Shaping a nanobody against the thioesterase PaaI

How does a binder grip a surface where greasy side chains lie among polar groups and open backbone? Covering hydrocarbon pays, but a polar group stripped of water needs a new partner. That is the problem posed by this site on the bacterial hydroxyphenylacetyl-CoA thioesterase PaaI. All structures and binding effects here are computed, not measured.

The target sequence is: MYADDLASQKAGITVDGVGPGRATARMTVTETMINGHAICHGGYVFLLADSAFAFACNTYGAPTVAQACDIVFVRPARLGERLVATAVERGRHGRSGIYDVTVTCGDDVIAEFRGRSRVLNPRAD

The starting nanobody is: QLQLVESGGGLVQAGGSMRLSCAASRNIVFYLMGWHRQAPGKQRELVAKILLDLTFYADSVKGRFTISRDNTKNTVYLQMNSLKVEDTAVYYCAAREVSTGEEYWGQGTQVTVSS

Backbone model:
Amino acid sequence: MYADDLASQKAGITVDGVGPGRATARMTVTETMINGHAICHGGYVFLLADSAFAFACNTYGAPTVAQACDIVFVRPARLGERLVATAVERGRHGRSGIYDVTVTCGDDVIAEFRGRSRVLNPRAD
Amino acid sequence: QLQLVESGGGLVQAGGSMRLSCAASRNIVFYLMGWHRQAPGKQRELVAKILLDLTFYADSVKGRFTISRDNTKNTVYLQMNSLKVEDTAVYYCAAREVSTGEEYWGQGTQVTVSS
């Protein structure tokens, strides 16, 4: 029953809101995501942030793709923690956009992510 | 692979209404879903798109067409009201995976608006 975006669905990522230049995504850290110290692999934290970014940059109607991303891991996420990624637009210039995603658990910042988006040319020539 | 099957097309008189359905083989939450159309001799054009609850419409259909979705049925709808002869076209359901940009298309359903 899972869609072709199996990575996000297997991780249990949900998106519970979108608006102009913004999106919220959520993920609970499960046993399939952790190492032997109950610490979530950073790749899952990145996937959560990237999911929020992908929705946020597509809220203006034009097909838009990720061009570049970076992330800073502030503290480890641990088994059972409920993570929230909040994406907000910082600016759009021409076909480029910049979005910041903060991943939190309660009041704690887990990671800070910046995505750079590019609007595709829908038959511009 | 995501499969999209359109239904609900047919013949309708100008001024009438029609609803198209697009059944997806998988969960559509992570897709930008949409309807395009192609009239004879013309390029395929966007009609409407939906991303979760956000909707987008071509200027030519604003106020007459409504896109909606039912995630529990993996189905997207296009309600077409106040139909005009120029709305005659093959209507295609399309999906664009949000994270990857990969596109999927249905086979199309004919809508014919007669005077």

Each design makes one or more swaps in the template, the best binder so far, and is compared with it.

We begin with S99N in CDR3, where serine grazes the target's helical A54. With asparagine in place, the binder is predicted to bind far worse. No reliable pose emerges, so contacts cannot explain the loss.

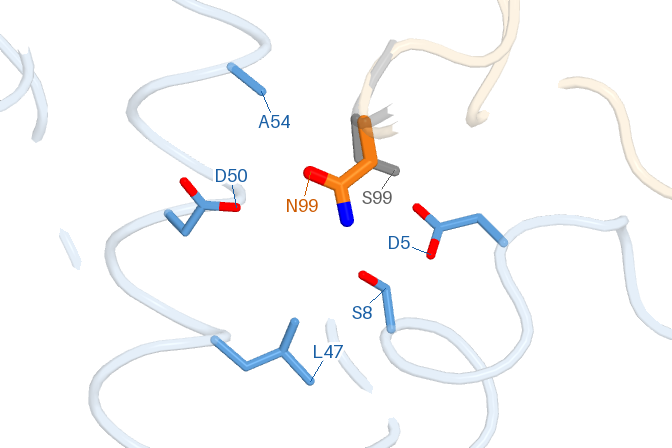
S99N laid onto the earlier pose near target D5, S8 and A54, with the old side chain gray, the new orange and target residues blue. The close-ups each come from a single predicted structure, whose polar contacts are dashed; some don't hold up in repeat predictions, and the text doesn't count them.

S99L replaces the same serine beside target A54. Provided leucine is present, the predicted hold tightens. It rests against A54, and binder F30 gains target V15. Longer hydrocarbon probably covers surface that serine cannot reach. S99L joins the template.

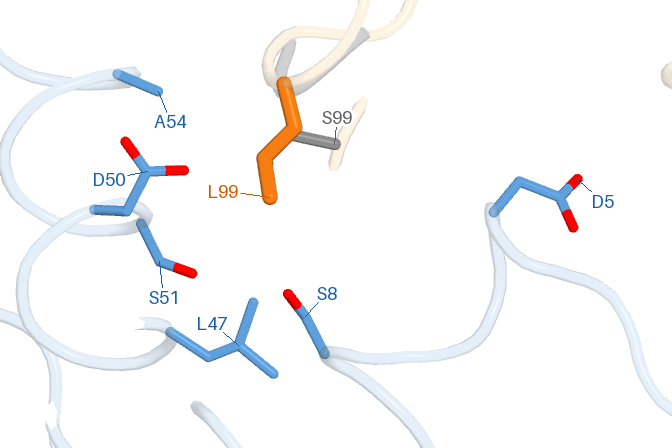
S99L beside target S51 and A54.

L54W alters a CDR2 leucine lying against target V18, G19 and T59. Here, modelled binding gets much worse. The complex cannot be placed with confidence, perhaps because the indole is too bulky.

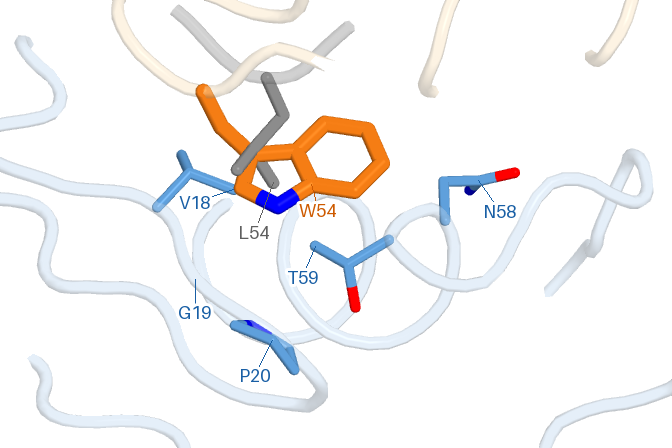
L54W near target V18, G19 and T59.

F56L, also in CDR2, removes a ring lying along the target loop at T59, Y60 and G61. In the prediction, this mutant looks like a long step backward. No dependable pose remains; a flat ring may cover this loop better than a branched chain.

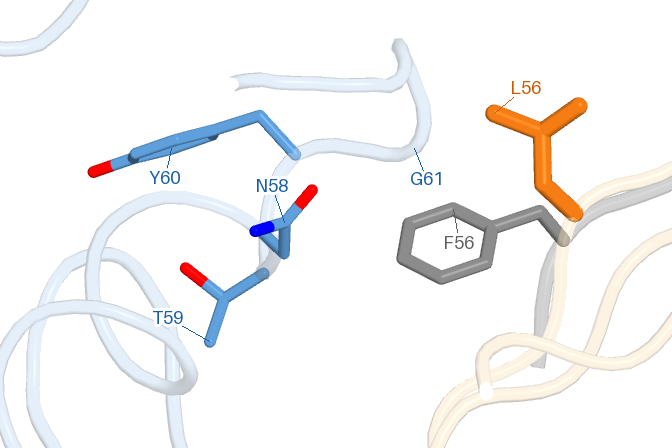
F56L beside target T59, Y60 and G61.

R96F changes a CDR3 arginine that leans on target P63. With it in place, the binder is expected to bind far better. Phenylalanine keeps P63 and adds target T64, V65 and L120, while binder V98 gains target N58 and binder L99 gains target S51. This largely nonpolar patch probably prefers a ring to a charge. The template now carries S99L+R96F.

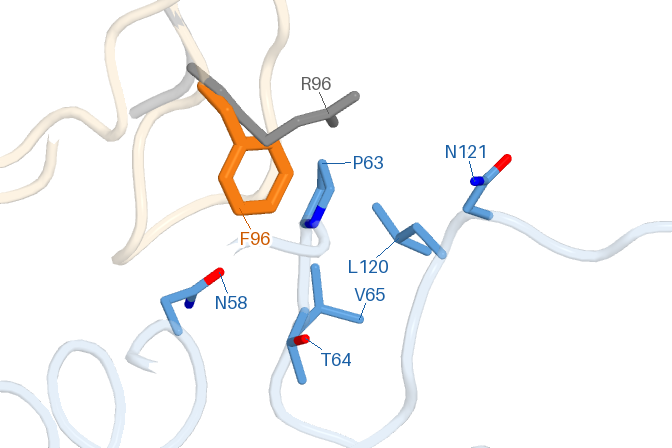
R96F among target P63, T64, V65 and L120.

L54D returns to the leucine on target V18, G19 and T59. With aspartate present, the computed hold loosens sharply. The new residue only skims V18 and T59, and binder L51 loses T59, although binder R26 gains a salt bridge to target D5. A short, charged side chain is probably poor cover for a valine.

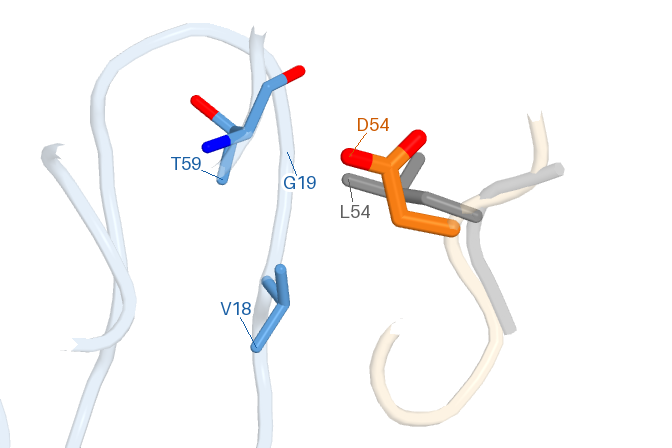
L54D near target V18, G19 and T59.

V98N alters the CDR3 valine seated on the target helix at A54, F55 and N58. When it comes to this swap, predicted binding gets much worse. There is no trustworthy pose to inspect, but burying an amide against alanine and phenylalanine is likely costly.

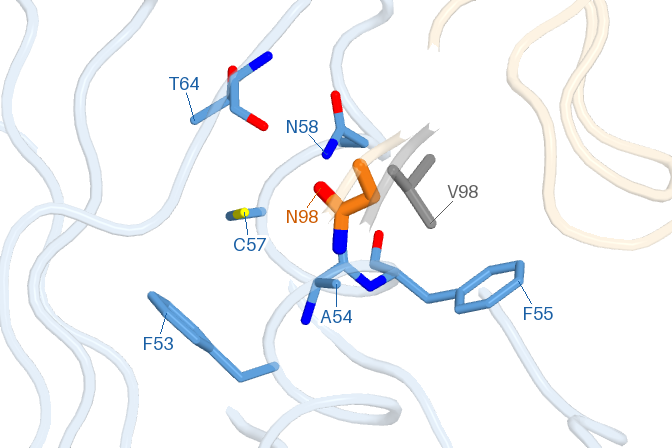
V98N laid onto the earlier pose, near target A54, F55 and N58.

Next is N27I+L32Q+F56T. In CDR1, N27 hydrogen-bonds to target Q9 and L32 touches target G61 and P63, while CDR2's F56 covers target T59 through G61. This mutant looks like a major predicted setback, with no convincing pose. Losing the ring at 56 is a suspect, given F56L, but the swaps cannot be separated.

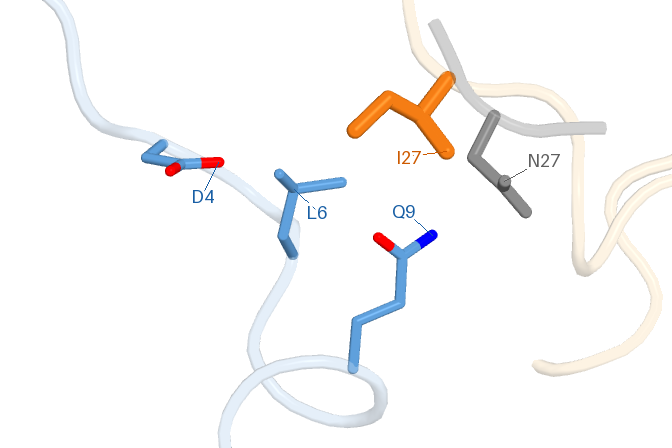
N27I near target D4, L6 and Q9.

F30L+L54H+F56L changes CDR1's F30, which contacts target L6, S8, Q9, I13, V15 and F55, together with the CDR2 pair over target V18, G19 and T59 through G61. With these in place, the binder is predicted to bind worse. Binder L30 keeps only target L6, Q9 and F55, and binder L56 only target Y60. The histidine retains leucine's partners, adds target P20 and hydrogen-bonds to the T59 backbone. Reduced aromatic coverage may explain the decline. It is milder than with F56L alone, so the other swaps may partly compensate.

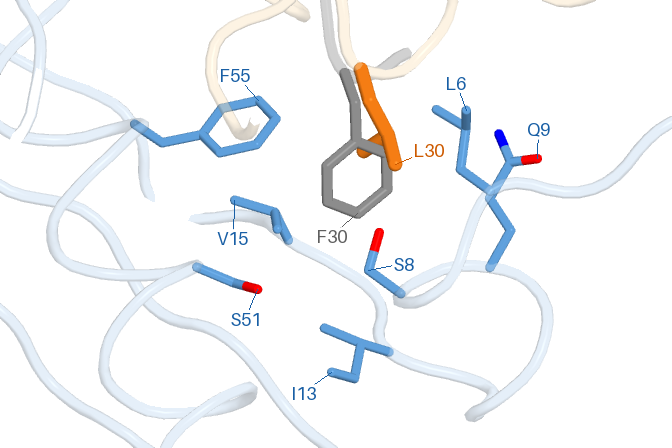
F30L near target L6, Q9, I13, V15 and F55.

G101A adds a methyl to a CDR3 glycine that brushes target V65. Provided alanine is there, the modelled hold loosens. It now sits against V65, so the contacts do not explain the result. Perhaps the loop needs a backbone shape that glycine adopts more easily.

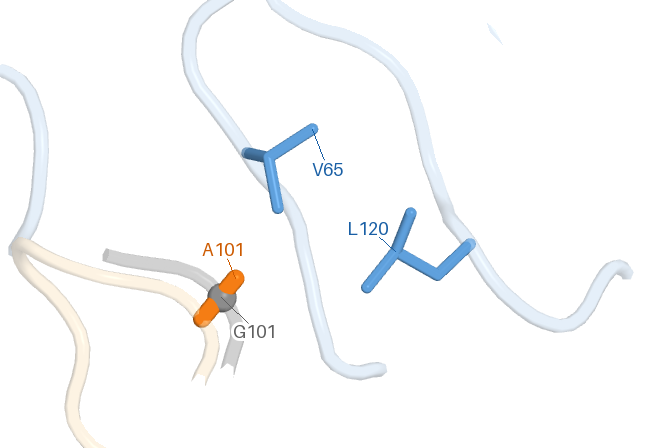
G101A beside target V65 and L120.

N27E+V29W+L54T replaces the asparagine bonded to target Q9, a CDR1 valine just reaching target Q9 and F55, and the leucine on target V18, G19 and T59. Predicted binding gets much worse. The tryptophan meets target S8, T14, V15 and F55, but the glutamate finds no lasting partner and the threonine scarcely reaches V18. Binder F30, L51 and L99 also lose contacts. New packing apparently fails to repay these losses, though no single swap can be blamed.

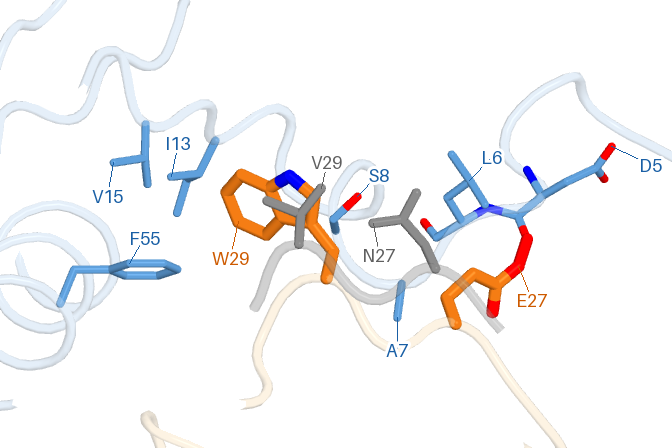
V29W and N27E near target S8, V15 and F55.

L99G removes the side chain resting on target S51 and A54. Honestly, this mutant looks like a step backward in the prediction. Glycine hardly meets A54, and binder V98 loses target N58, supporting the idea that position 99 benefits from hydrocarbon reach.

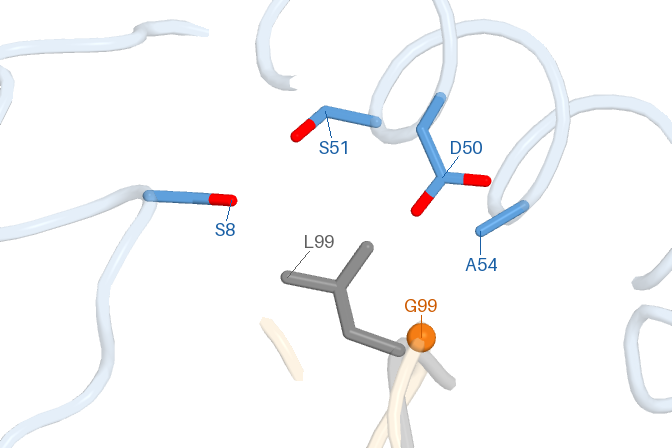
L99G beside target S51 and A54.

R26E+F30H+F96N changes a CDR1 arginine skimming target A3, D4 and L6, the ring spanning the target's I13, V15 and F55 region, and the ring on target P63 through V65 and L120. With these in place, the binder is expected to bind worse. The glutamate has no stable contact, the histidine keeps only F55, and the asparagine only P63. Shrinking both hydrophobic patches is a likely cause, but each swap's share is unknown.

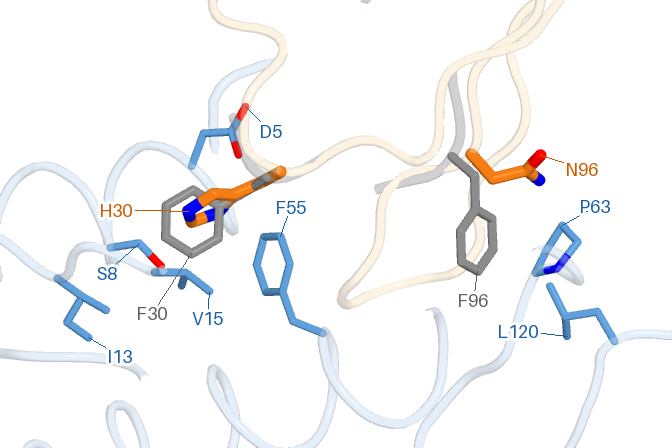
F30H and F96N near target I13, V15, F55, P63 and L120.

L32K replaces the CDR1 leucine against target G61 and P63. With lysine present, the computed grip loosens. Yet it hydrogen-bonds to the target backbone at N58, Y60 and A62, and to the N58 side chain. These bonds probably do not repay the cost of taking a charge out of water.

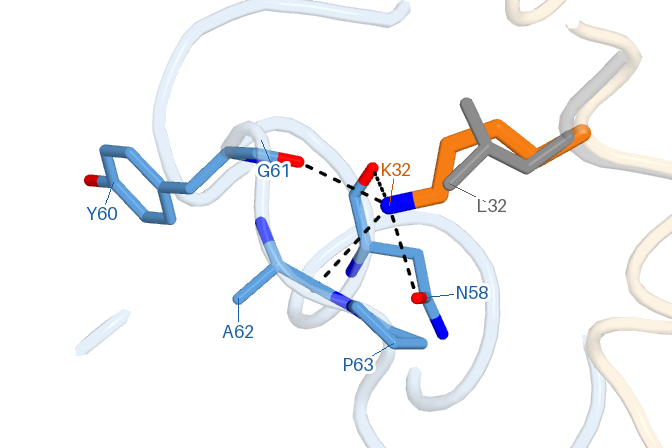
L32K beside target N58, Y60, G61, A62 and P63.

V29I enlarges the valine lightly touching target Q9 and F55. Now, predicted binding stays about where it was. Isoleucine merely brushes F55, so the extra carbon seems to have little to do. The template keeps valine.

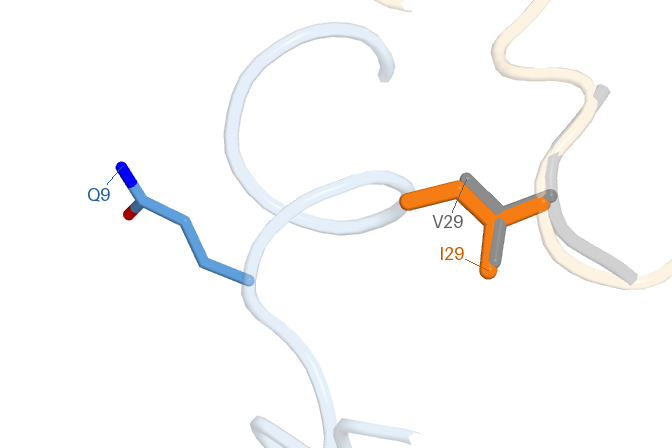
V29I near target Q9.

K49R+L99R+E102A changes a CDR2 lysine bonded to the backbone of target G61, the leucine on target S51 and A54, and a CDR3 glutamate with no regular partner. This mutant looks like a predicted improvement and becomes the template. Binder R49 keeps the backbone bond and adds target P63. Binder R99 keeps leucine's packing while forming a salt bridge with target D5 and a hydrogen bond with target S8. The alanine remains unengaged, and binder N27 and F30 lose packing against target Q9. Arginine at 99 plausibly offers both a hydrocarbon stem and a well-paired charge, but no swap here is tested alone.

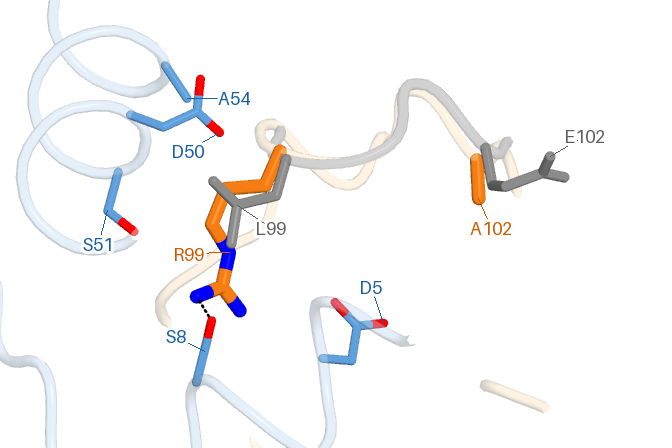
L99R and E102A, with target D5, S8, S51 and A54.

The best design overall carries K49R+R96F+S99R+E102A and is predicted to bind far better than the start, with a confidently modelled interface. Its sequence is: QLQLVESGGGLVQAGGSMRLSCAASRNIVFYLMGWHRQAPGKQRELVARILLDLTFYADSVKGRFTISRDNTKNTVYLQMNSLKVEDTAVYYCAAFEVRTGAEYWGQGTQVTVSS

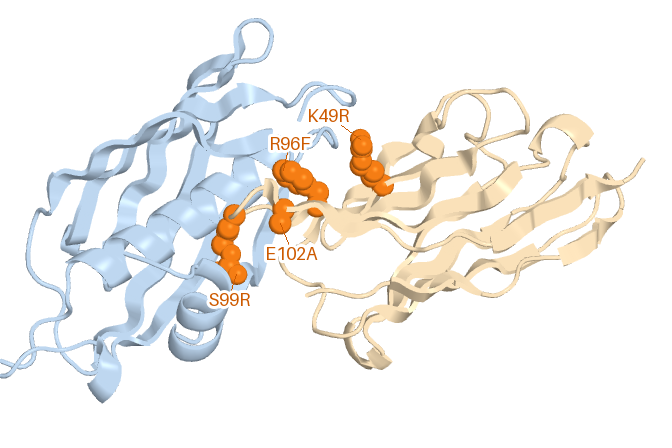
The final complex, with the target pale blue, the binder pale orange and side chains that differ from the start as orange spheres.

What does this target want? The predictions favor broad hydrophobic coverage with well-paired polar groups alongside. The clearest gain is phenylalanine at binder 96, over target P63, T64, V65 and L120. Binder F30, L51, L52 and V98 gather around target F55, while a medium-sized leucine at binder 54 covers target V18 and a ring at binder 56 lines the target's T59 to G61 loop. Binder 99 favors a long side chain that reaches target A54, and in the best design arginines at 99 and 49 engage target D5 and the G61 backbone, respectively.

The predictions argue against charge at binder 32, an acid or great bulk at 54, asparagine at 98 or 99, shrinking the aromatic rings, and even alanine in place of glycine at 101. Added contacts alone do not ensure better predicted binding.